# Shaping an antibody against yeast GBP2

Our target is GBP2, the single-strand telomeric DNA-binding protein of *Saccharomyces cerevisiae*. The site we are looking at combines a helical stretch bearing aspartates and a proline, a strand with two tyrosines, and a second helix with nearby loops.

Here is the target segment: GSHIDETAAKFTEGVNPGGDRNCFIYCSNLPFSTARSDLFDLFGPIGKINNAELKPQENGQPTGVAVVEYENLVDADFCIQKLNNYNYGGCSLQISYARRD

And here is our starting antibody Fv: VH: DVQLQESGPSLVKPSQTLSLTCSVTGDSISSRAWSWIRKFPGNRLEYMGYVLSNDTHEYNPSLKSRISITRDTSKNQYYLDLNSVTTEDTATYYCANLFRPYWGQGTLVTVSA VL: DIVLTQSPATLSVTPGNSVSLSCRASQSVGDNLHWYQQKSHESPRLLIKYADDLMSGIPSRFSGSGSGTDFTLSINSVETEDFGMYFCQQRDFFLFTFGGGTKLEIK

In silico complex, binder last:
């Protein structure tokens, strides 16, 4: 519902790709059918996740974007190493450190 | 309350395909990652692989040419096929979600002539 | 290829005493090391995630410690229901591996 959308909006608001090394991961090109729980199954094997949210719909269409916060910096490094360009549900994921402007 | 139950043959001959079904109740398999694990005689556990909600799968490299994990969301079931079995594939097979976690009770499969 | 080596293979203990079980990784796994218990005729049960994070519903006499390559599961004042197999597990993205296990048995 709208409550869930507001929480995701706060976590993903102002977050962009191509940041310097940090614990936040920006992921784009997710299949539009991706649910929040899928993020934990995809990113959880990398390391301990503090939070993960899908960026809410824009213009009635899923963004295909998620932001993931790992507890440990080295896990964010590993995430990019293993999952950038990973074929997930027919989509090639684009993963980098997130930046907050 | 989530329950996982393995079903299939308890005896398979060498060179045949071992086929098992995991039936899931209390949760939808379309929203979770589901895996197969086996326990050999002598208590060694081996992770076999998983399938994700969008049918993306990852298999243990030691099994890569022999294993297939598939699912049928309309039946809320997922499956293991292990080809060309030998007596070394004798084990108790578990279906599981390792992240929640949930485990089935396990089913012993013996590979014997 | 990460190998997890558990020692000892068998540990005999009188209830009431405390024990420590070792898991050593062939290369660093950070804190991405998890502990399972499996009693006879039961499915494995996750006790501790991420080296030291005790799962809900698991008695406080269980604890985990370590990072990198050397990990320990401790049981303070072993109870009769604690006997069984203990496995460590690590996750290398999609390739999960288990240690060979430690059998905890009554002395």
């Amino acid at each position: 519902g709208s409550h869930i959308d507001e929480t995701a909006a706060k976590f993903t608001e102002g977050v962009n790709p191509g940041g310097d090394r940090n614990c936040f991961i920006y992921c784009s090109n997710l299949p539009f059918s991706t649910a929040r729980s899928d993020l934990f199954d995809l990113f959880g094997p990398i390391g301990k996740i503090n939070n993960a949210e899908l960026k809410p719909q824009e213009n009635g269409q899923p963004t295909g974007v998620a932001v993931v916060e790992y507890e440990n910096l080295v896990d964010a490094d590993f995430c990019i190493q293993k999952l950038n360009n990973y074929n997930y549900g027919g989509c090639s994921l684009q993963i980098s450190y997130a930046r907050r402007d | 309350d989530v329950q996982l139950q393995e079903s299939g043959p308890s005896l398979v001959k060498p060179s045949q395909t071992l086929s098992l079904t995991c039936s899931v109740t209390g949760d939808s398999i379309s929203s979770r990652a589901w895996s197969w694990i086996r326990k050999f005689p002598g208590n060694r556990l081996e992770y076999m692989g998983y399938v994700l909600s969008n049918d993306t799968h990852e298999y243990n490299p030691s099994l890569k040419s022999r294993i297939s994990i598939t699912r049928d969301t309309s039946k809320n079931q997922y499956y293991l096929d292990l080809n060309s079995v030998t007596t070394e594939d004798t084990a108790t097979y578990y279906c599981a979600n390792l992240f929640r976690p949930y485990w089935g009770q396990g089913t012993l499969v013996t590979v014997s002539a | 290829d990460i190998v997890l080596t558990q020692s000892p293979a068998t540990l005999s203990v009188t209830p009431g005493n405390s024990v420590s079980l070792s898991c050593r990784a062939s290369q660093s796994v950070g804190d991405n090391l998890h502990w399972y218990q499996q009693k006879s005729h039961e499915s494995p049960r996750l006790l501790i995630k991420y080296a030291d994070d005790l799962m809900s519903g698991i008695p406080s006499r269980f604890s985990g410690s370590g990072s990198g390559t050397d990990f320990t599961l401790s049981i303070n004042s072993v109870e009769t229901e604690d006997f069984g197999m203990y496995f460590c597990q690590q996750r290398d993205f999609f390739l999960f591996t288990f240690g060979g296990g430690t059998k905890l048995e009554i002395k």

Numbering runs sequentially along each chain. I call binder residues heavy or light; all others belong to the target. Every structure here is a computer model, and every effect on binding is predicted from those models, not measured. Each trial makes substitutions in the best design so far, which I call the reference.

## Trial 1

Introduced into the binder, heavy Ser31Arg + Ala33His + Ser53Tyr + Thr56Val gives a severely compromised predicted affinity. In the reference, these four small residues hydrogen-bond to target Ser37, Asp41, Asp38 and Gly89, respectively. The variant cannot be placed reliably. Larger side chains may crowd this close approach, but we cannot blame any one substitution.

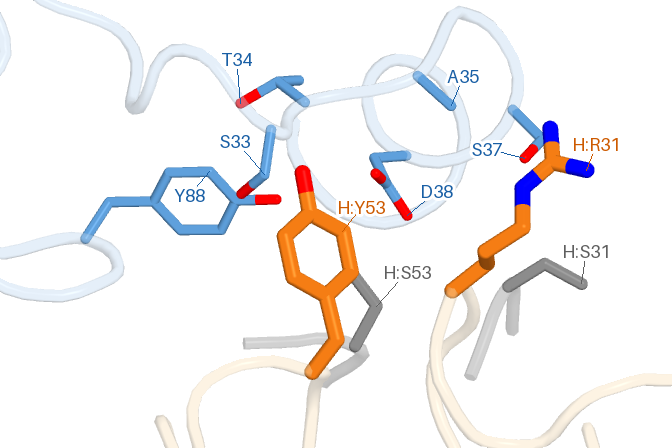
Heavy Ser31Arg and Ser53Tyr are overlaid on the reference pose near target Ser37 and Asp38, with old side chains gray, new ones orange and target residues blue. Each close-up shows one of several predicted models, with close polar atoms joined by dashes; a bond that most other predictions lack is treated as absent in the text.

## Trial 2

The variant heavy Leu52Phe + Asn54Gly + Phe99Met + light Asp31Lys is predicted to be strongly affinity-lowering. Heavy Gly54 gives up the packing against target Tyr88, and the pose shifts. Heavy Arg32 and Arg100 gain salt bridges to the target's aspartates, while heavy Ala33 and Ser53 lose their hydrogen bonds to them. Apparently, new charge pairs do not make up for the original fit.

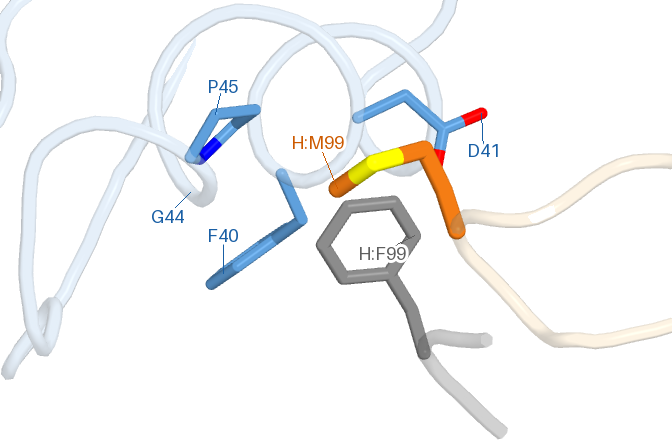
Heavy Phe99Met is shown beside target Asp41 and Pro45.

## Trial 3

In the heavy Arg32Lys + light Asp31Asn + Tyr50Ala + Asp92Trp variant, predicted recognition is far poorer than in the reference. Light Tyr50 normally lies against target Gly47 and Lys48, and alanine removes its ring. Tryptophan, meanwhile, adds bulk near target Phe78 and Lys82. Either could matter, but we have no dependable structure to consult.

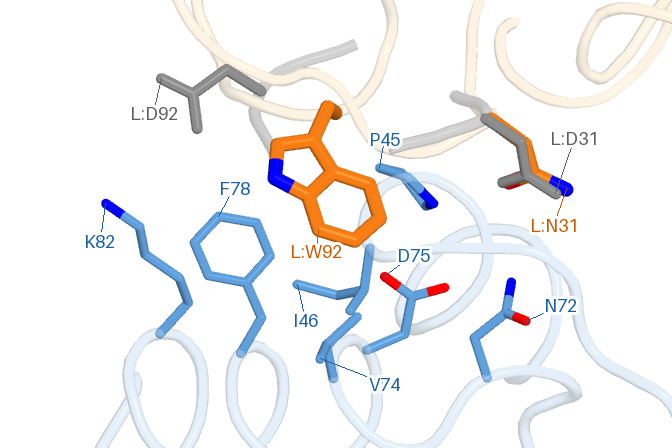
Light Asp92Trp and Asp31Asn are overlaid on the reference pose near target Asp75, Phe78 and Lys82.

## Trial 4

Against the target, heavy Ser31Ile + Arg32Asp + Ser53Pro + light Asp53Gly makes for a much worse predicted binder. No clear pose emerges, so we reason from chemistry. Heavy Pro53 lacks the hydroxyl that bonds to target Asp38, light Gly53 cannot form the salt bridge to target Lys48, and heavy Asp32 brings negative charge toward an acidic helix.

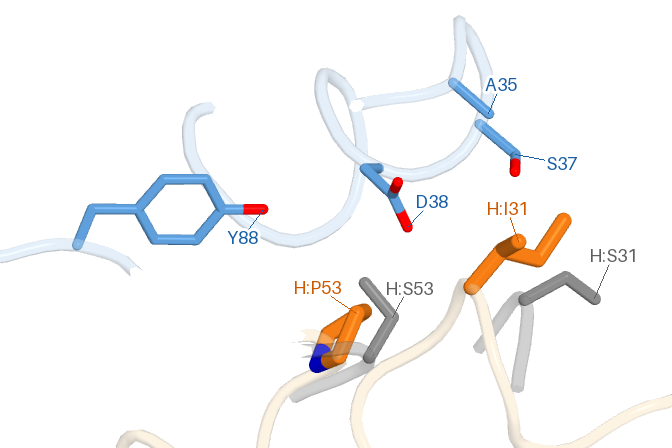
Heavy Ser31Ile and Ser53Pro are superimposed on the reference pose beside target Ser37 and Asp38.

## Trial 5

We evaluate light Asp31Lys, which helps predicted binding. The original aspartate sits close to target Glu71 and Asp75, both also negative. The lysine only grazes target Asn72, so the gain probably comes from relieving repulsion. Notice that this same substitution is part of the losing set in trial 2. We carry it forward.

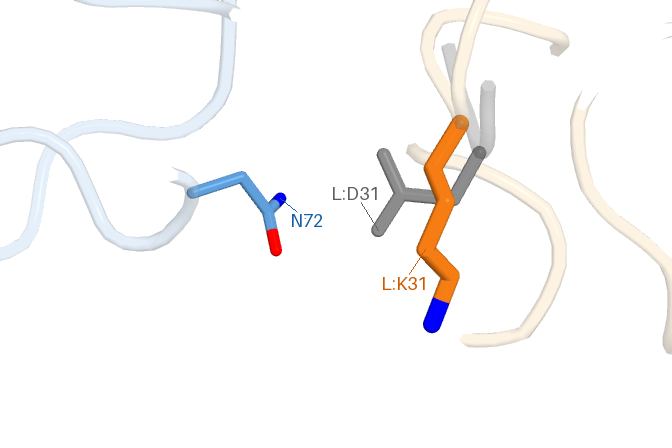
Light Asp31Lys appears next to target Asn72.

## Trial 6

The modelled interaction between the target and the heavy Ala33Trp + Leu52Tyr + Thr56Val + light Phe96Trp variant suffers badly. In the reference, heavy Ala33 fits against target Asp41, and light Phe96 against target Pro45. Tryptophans may be too large for these places, although without a trustworthy pose that remains an inference.

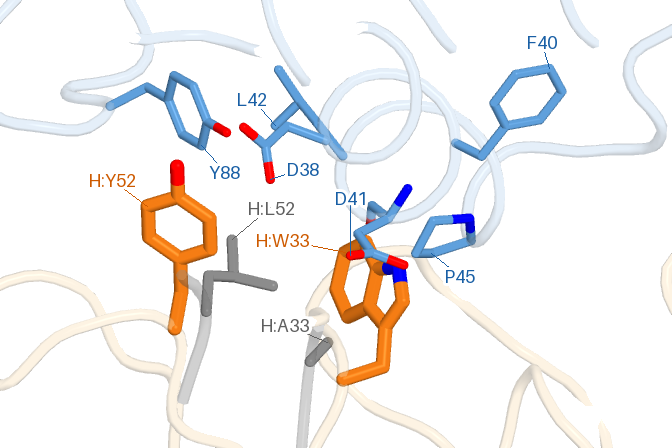
Heavy Ala33Trp and Leu52Tyr are laid over the reference pose near target Asp41, Leu42 and Tyr88.

## Trial 7

Introduced alone, heavy Asn54Gly gives a lower predicted affinity. Asparagine rests against target Tyr88 and Gly89, whereas glycine hardly reaches even Gly89. Next door, heavy Ser53 loses its hydrogen bond to target Asp38, though heavy Arg32 gains a backbone bond there. The asparagine seems both to supply contact and to help position its loop.

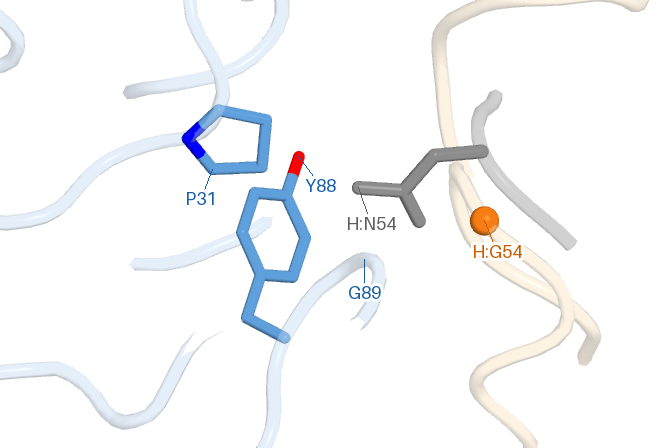
Heavy Asn54Gly is shown with target Pro31, Tyr88 and Gly89.

## Trial 8

The variant heavy Leu52Tyr + light Lys31Gln + Asn32Phe + Arg91Met is computed to be sharply affinity-lowering. Light Asn32 hydrogen-bonds to the backbone of target Pro45 and Ile46, something a phenylalanine side chain cannot do. That is one plausible cause, but the variant's position is uncertain and the other substitutions may contribute.

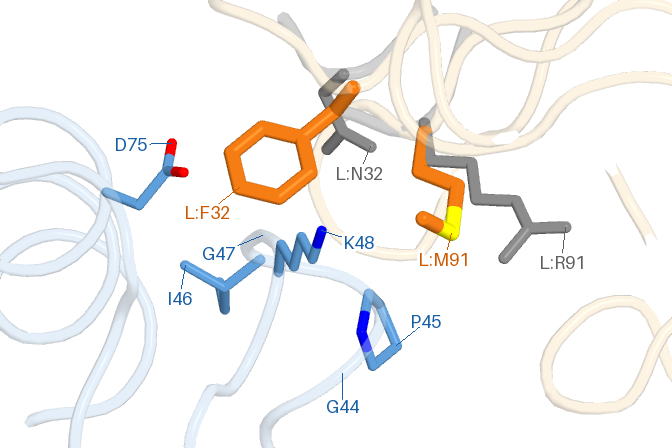
Light Asn32Phe and Arg91Met are overlaid on the reference pose around target Pro45 and Ile46.

## Trial 9

In the heavy Leu52Phe + light Arg91Ser variant, predicted recognition improves over the reference. Heavy Phe52 keeps leucine's contact with target Tyr88 and also reaches Asp41 and Leu42. Light Ser91 settles against target Pro45 and hydrogen-bonds to its backbone, where arginine only brushes past. Nearby, light Asn32 trades its bond to Pro45 for one to target Asp75.

A broader ring and a compact polar group both look well suited, and we cannot divide the credit. Both enter the reference.

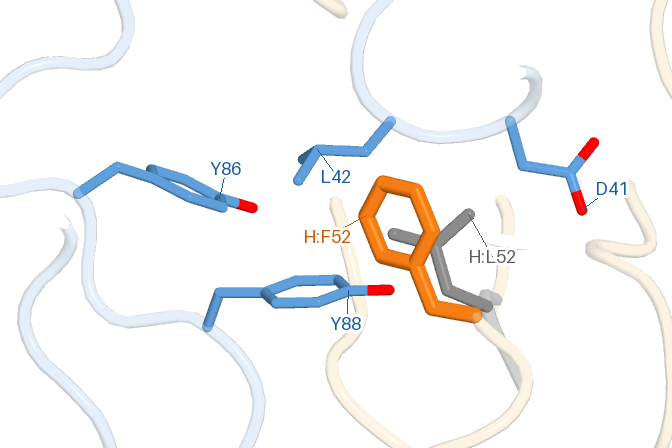
Heavy Leu52Phe is shown among target Asp41, Leu42, Tyr86 and Tyr88.

## Trial 10

Heavy Ala33Arg + Phe52Lys + light Tyr50Ile + Ser91Leu makes for a far worse predicted binder. Both new positive residues form salt bridges with target Asp38, but in a different pose. Heavy Lys52 no longer covers target Leu42 and Tyr88, and light Ile50 and Leu91 move to target Lys82 and Tyr86. As in trial 2, added salt bridges seem a poor exchange for the established fit.

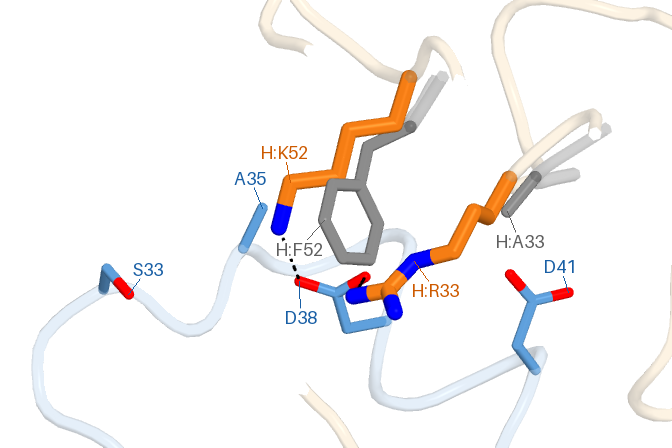
Heavy Phe52Lys and Ala33Arg appear near target Asp38 and Asp41, with the reference binder laid onto the variant's pose.

## Trial 11

Next we evaluate light Tyr50Gln + Phe93Tyr, which greatly hurts predicted binding. In the reference, light Tyr50 bonds to the backbone of target Gly44 and covers Gly47 and Lys48. Light Phe93 nestles among target Ile46, Lys82, Leu83 and Tyr86. Removing one ring could be costly, as could pushing a hydroxyl into largely nonpolar surroundings; there is no reliable pose to help us choose.

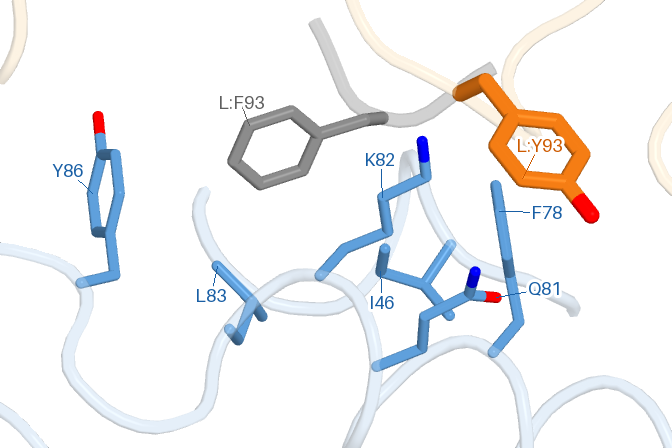
Light Phe93Tyr is superimposed on the reference pose among target Ile46, Lys82, Leu83 and Tyr86.

## Trial 12

The computed interaction with the heavy Asn54Leu variant suffers greatly. Leucine keeps the contact with target Gly89 but exchanges Tyr88 for Pro31. Since leucine and asparagine are similar in size, the flat, polar amide may be what suits this spot. The contacts alone do not explain so large a loss.

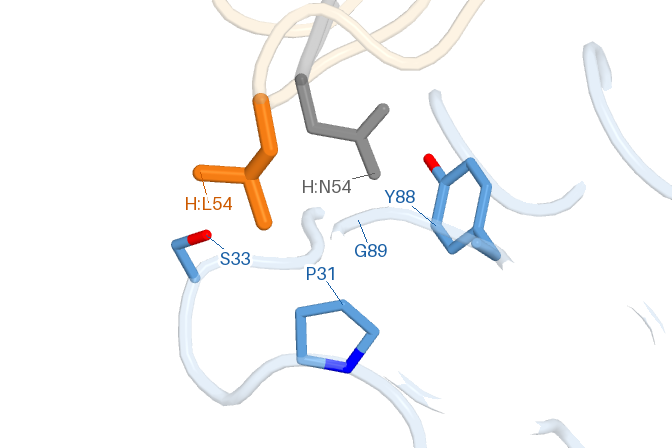
Heavy Asn54Leu is drawn with target Pro31, Tyr88 and Gly89.

## Trial 13

Introduced together, heavy Phe99Met + Arg100Gly + light Met55Ala + Asp92Thr give an improved predicted affinity. Heavy Met99 stays on target Pro45 but loses Gly44. Light Thr92 gives up a salt bridge to target Lys82, leaving only glancing contacts. Heavy position 100 and light position 55 have no persistent target contact before or after.

These contacts do not account for the gain, which might involve loop shape or flexibility. All four substitutions go forward together.

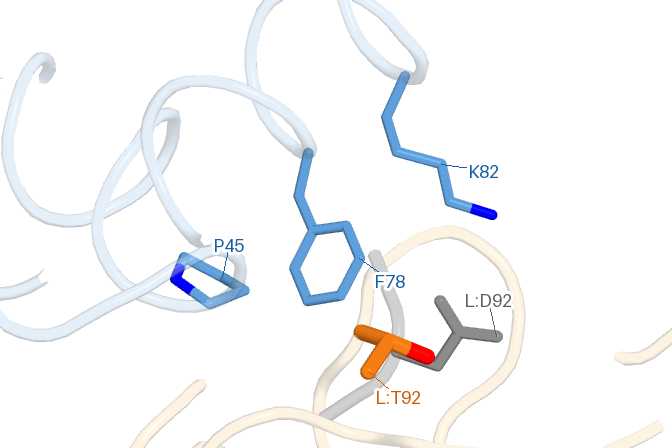
Light Asp92Thr is shown near target Pro45, Phe78 and Lys82.

## Trial 14

The variant heavy Ser53Pro + Asn54Tyr + light Ser28Tyr + Tyr50Trp is predicted to be strongly affinity-lowering. Heavy Tyr54 adds hydrogen bonds to target Ser33 and Thr34, and light Tyr28 leans on target Val74 and Phe78. But heavy Pro53 loses the bond to target Asp38, and light Trp50 the bond to target Gly44. Heavy Phe52 and Leu98 also lose packing on the acidic helix. Gains at the rim appear to come at the centre's expense.

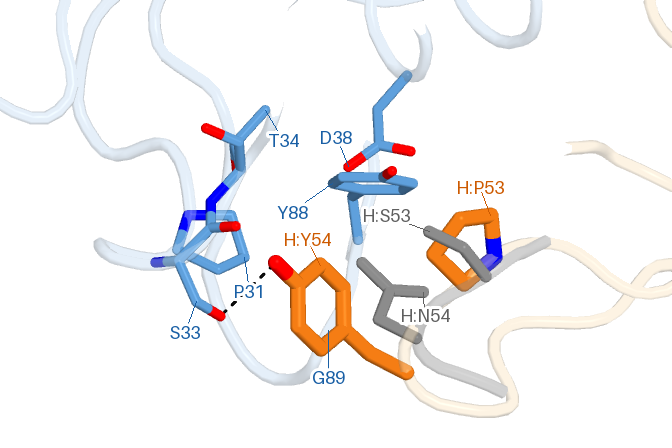
Heavy Asn54Tyr and Ser53Pro are shown with target Ser33, Thr34, Asp38 and Tyr88.

## Trial 15

In the heavy Asn54Lys + Gly100Arg variant, predicted recognition is much poorer than in the reference. No convincing pose is found. Heavy Arg100 is present in earlier references, so I suspect the long, charged lysine beside target Tyr88 and Gly89, although this pair does not isolate it.

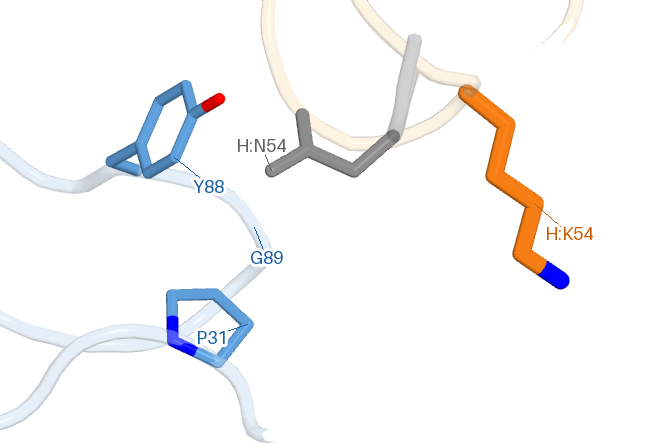
Heavy Asn54Lys is overlaid on the reference pose near target Pro31, Tyr88 and Gly89.

## Trial 16

Against the target, heavy Asn54Trp makes for a far worse predicted binder. Tryptophan retains contact with target Tyr88 and Gly89 and adds Pro31, Ser33 and Thr34, so lost contact is not the explanation. Perhaps the large ring strains the loop or covers polar groups without satisfying them.

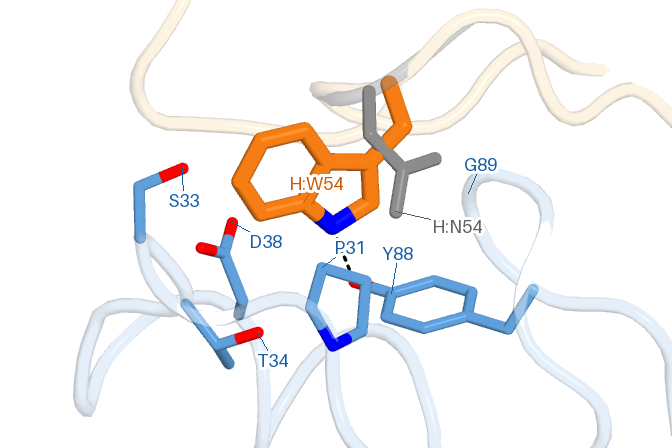
Heavy Asn54Trp appears among target Pro31, Ser33, Thr34, Tyr88 and Gly89.

## The resulting design

The best design is the reference from trial 13, with far better predicted binding than the start. It carries heavy Leu52Phe + Phe99Met + Arg100Gly and light Asp31Lys + Met55Ala + Arg91Ser + Asp92Thr.

Here is its sequence: VH: DVQLQESGPSLVKPSQTLSLTCSVTGDSISSRAWSWIRKFPGNRLEYMGYVFSNDTHEYNPSLKSRISITRDTSKNQYYLDLNSVTTEDTATYYCANLMGPYWGQGTLVTVSA VL: DIVLTQSPATLSVTPGNSVSLSCRASQSVGKNLHWYQQKSHESPRLLIKYADDLASGIPSRFSGSGSGTDFTLSINSVETEDFGMYFCQQSTFFLFTFGGGTKLEIK

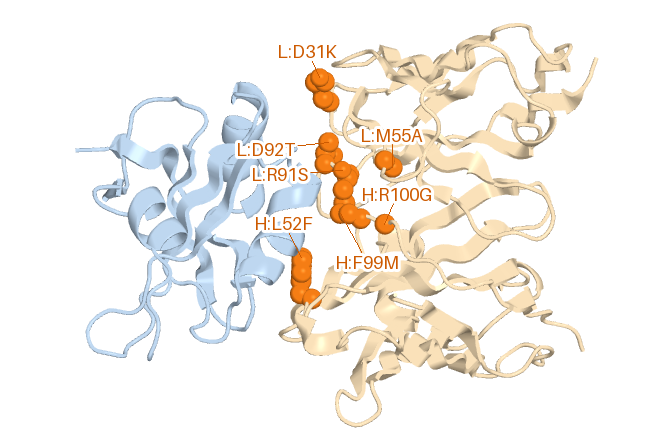
The whole complex shows the target in pale blue and the binder in pale orange, with side chains that differ from the start as orange spheres.

So what does this target want? On the heavy chain, the predictions favor small residues against the acidic helix: Ser31, Ala33 and Ser53, hydrogen-bonding to target Ser37, Asp41 and Asp38. Heavy Phe52 spans from that helix to target Tyr88, while polar heavy Asn54, Thr56 and Glu58 line the tyrosine-bearing strand. Heavy position 54 favors asparagine, with glycine, leucine and tryptophan each worse on its own.

Around target Pro45, the favored design places nonpolar heavy Leu98, heavy Met99 and light Phe96. Light Asn32, Tyr50 and Ser91 offer hydrogen bonds to the neighbouring target backbone, and light Asp53 pairs with target Lys48.

The predictions argue against negative charge at light position 31 and, less directly, against bulk at heavy position 33 or replacing light Tyr50, both tested only in combinations. Above all, they favor preserving the close central fit over adding salt bridges or rim contacts that disturb it.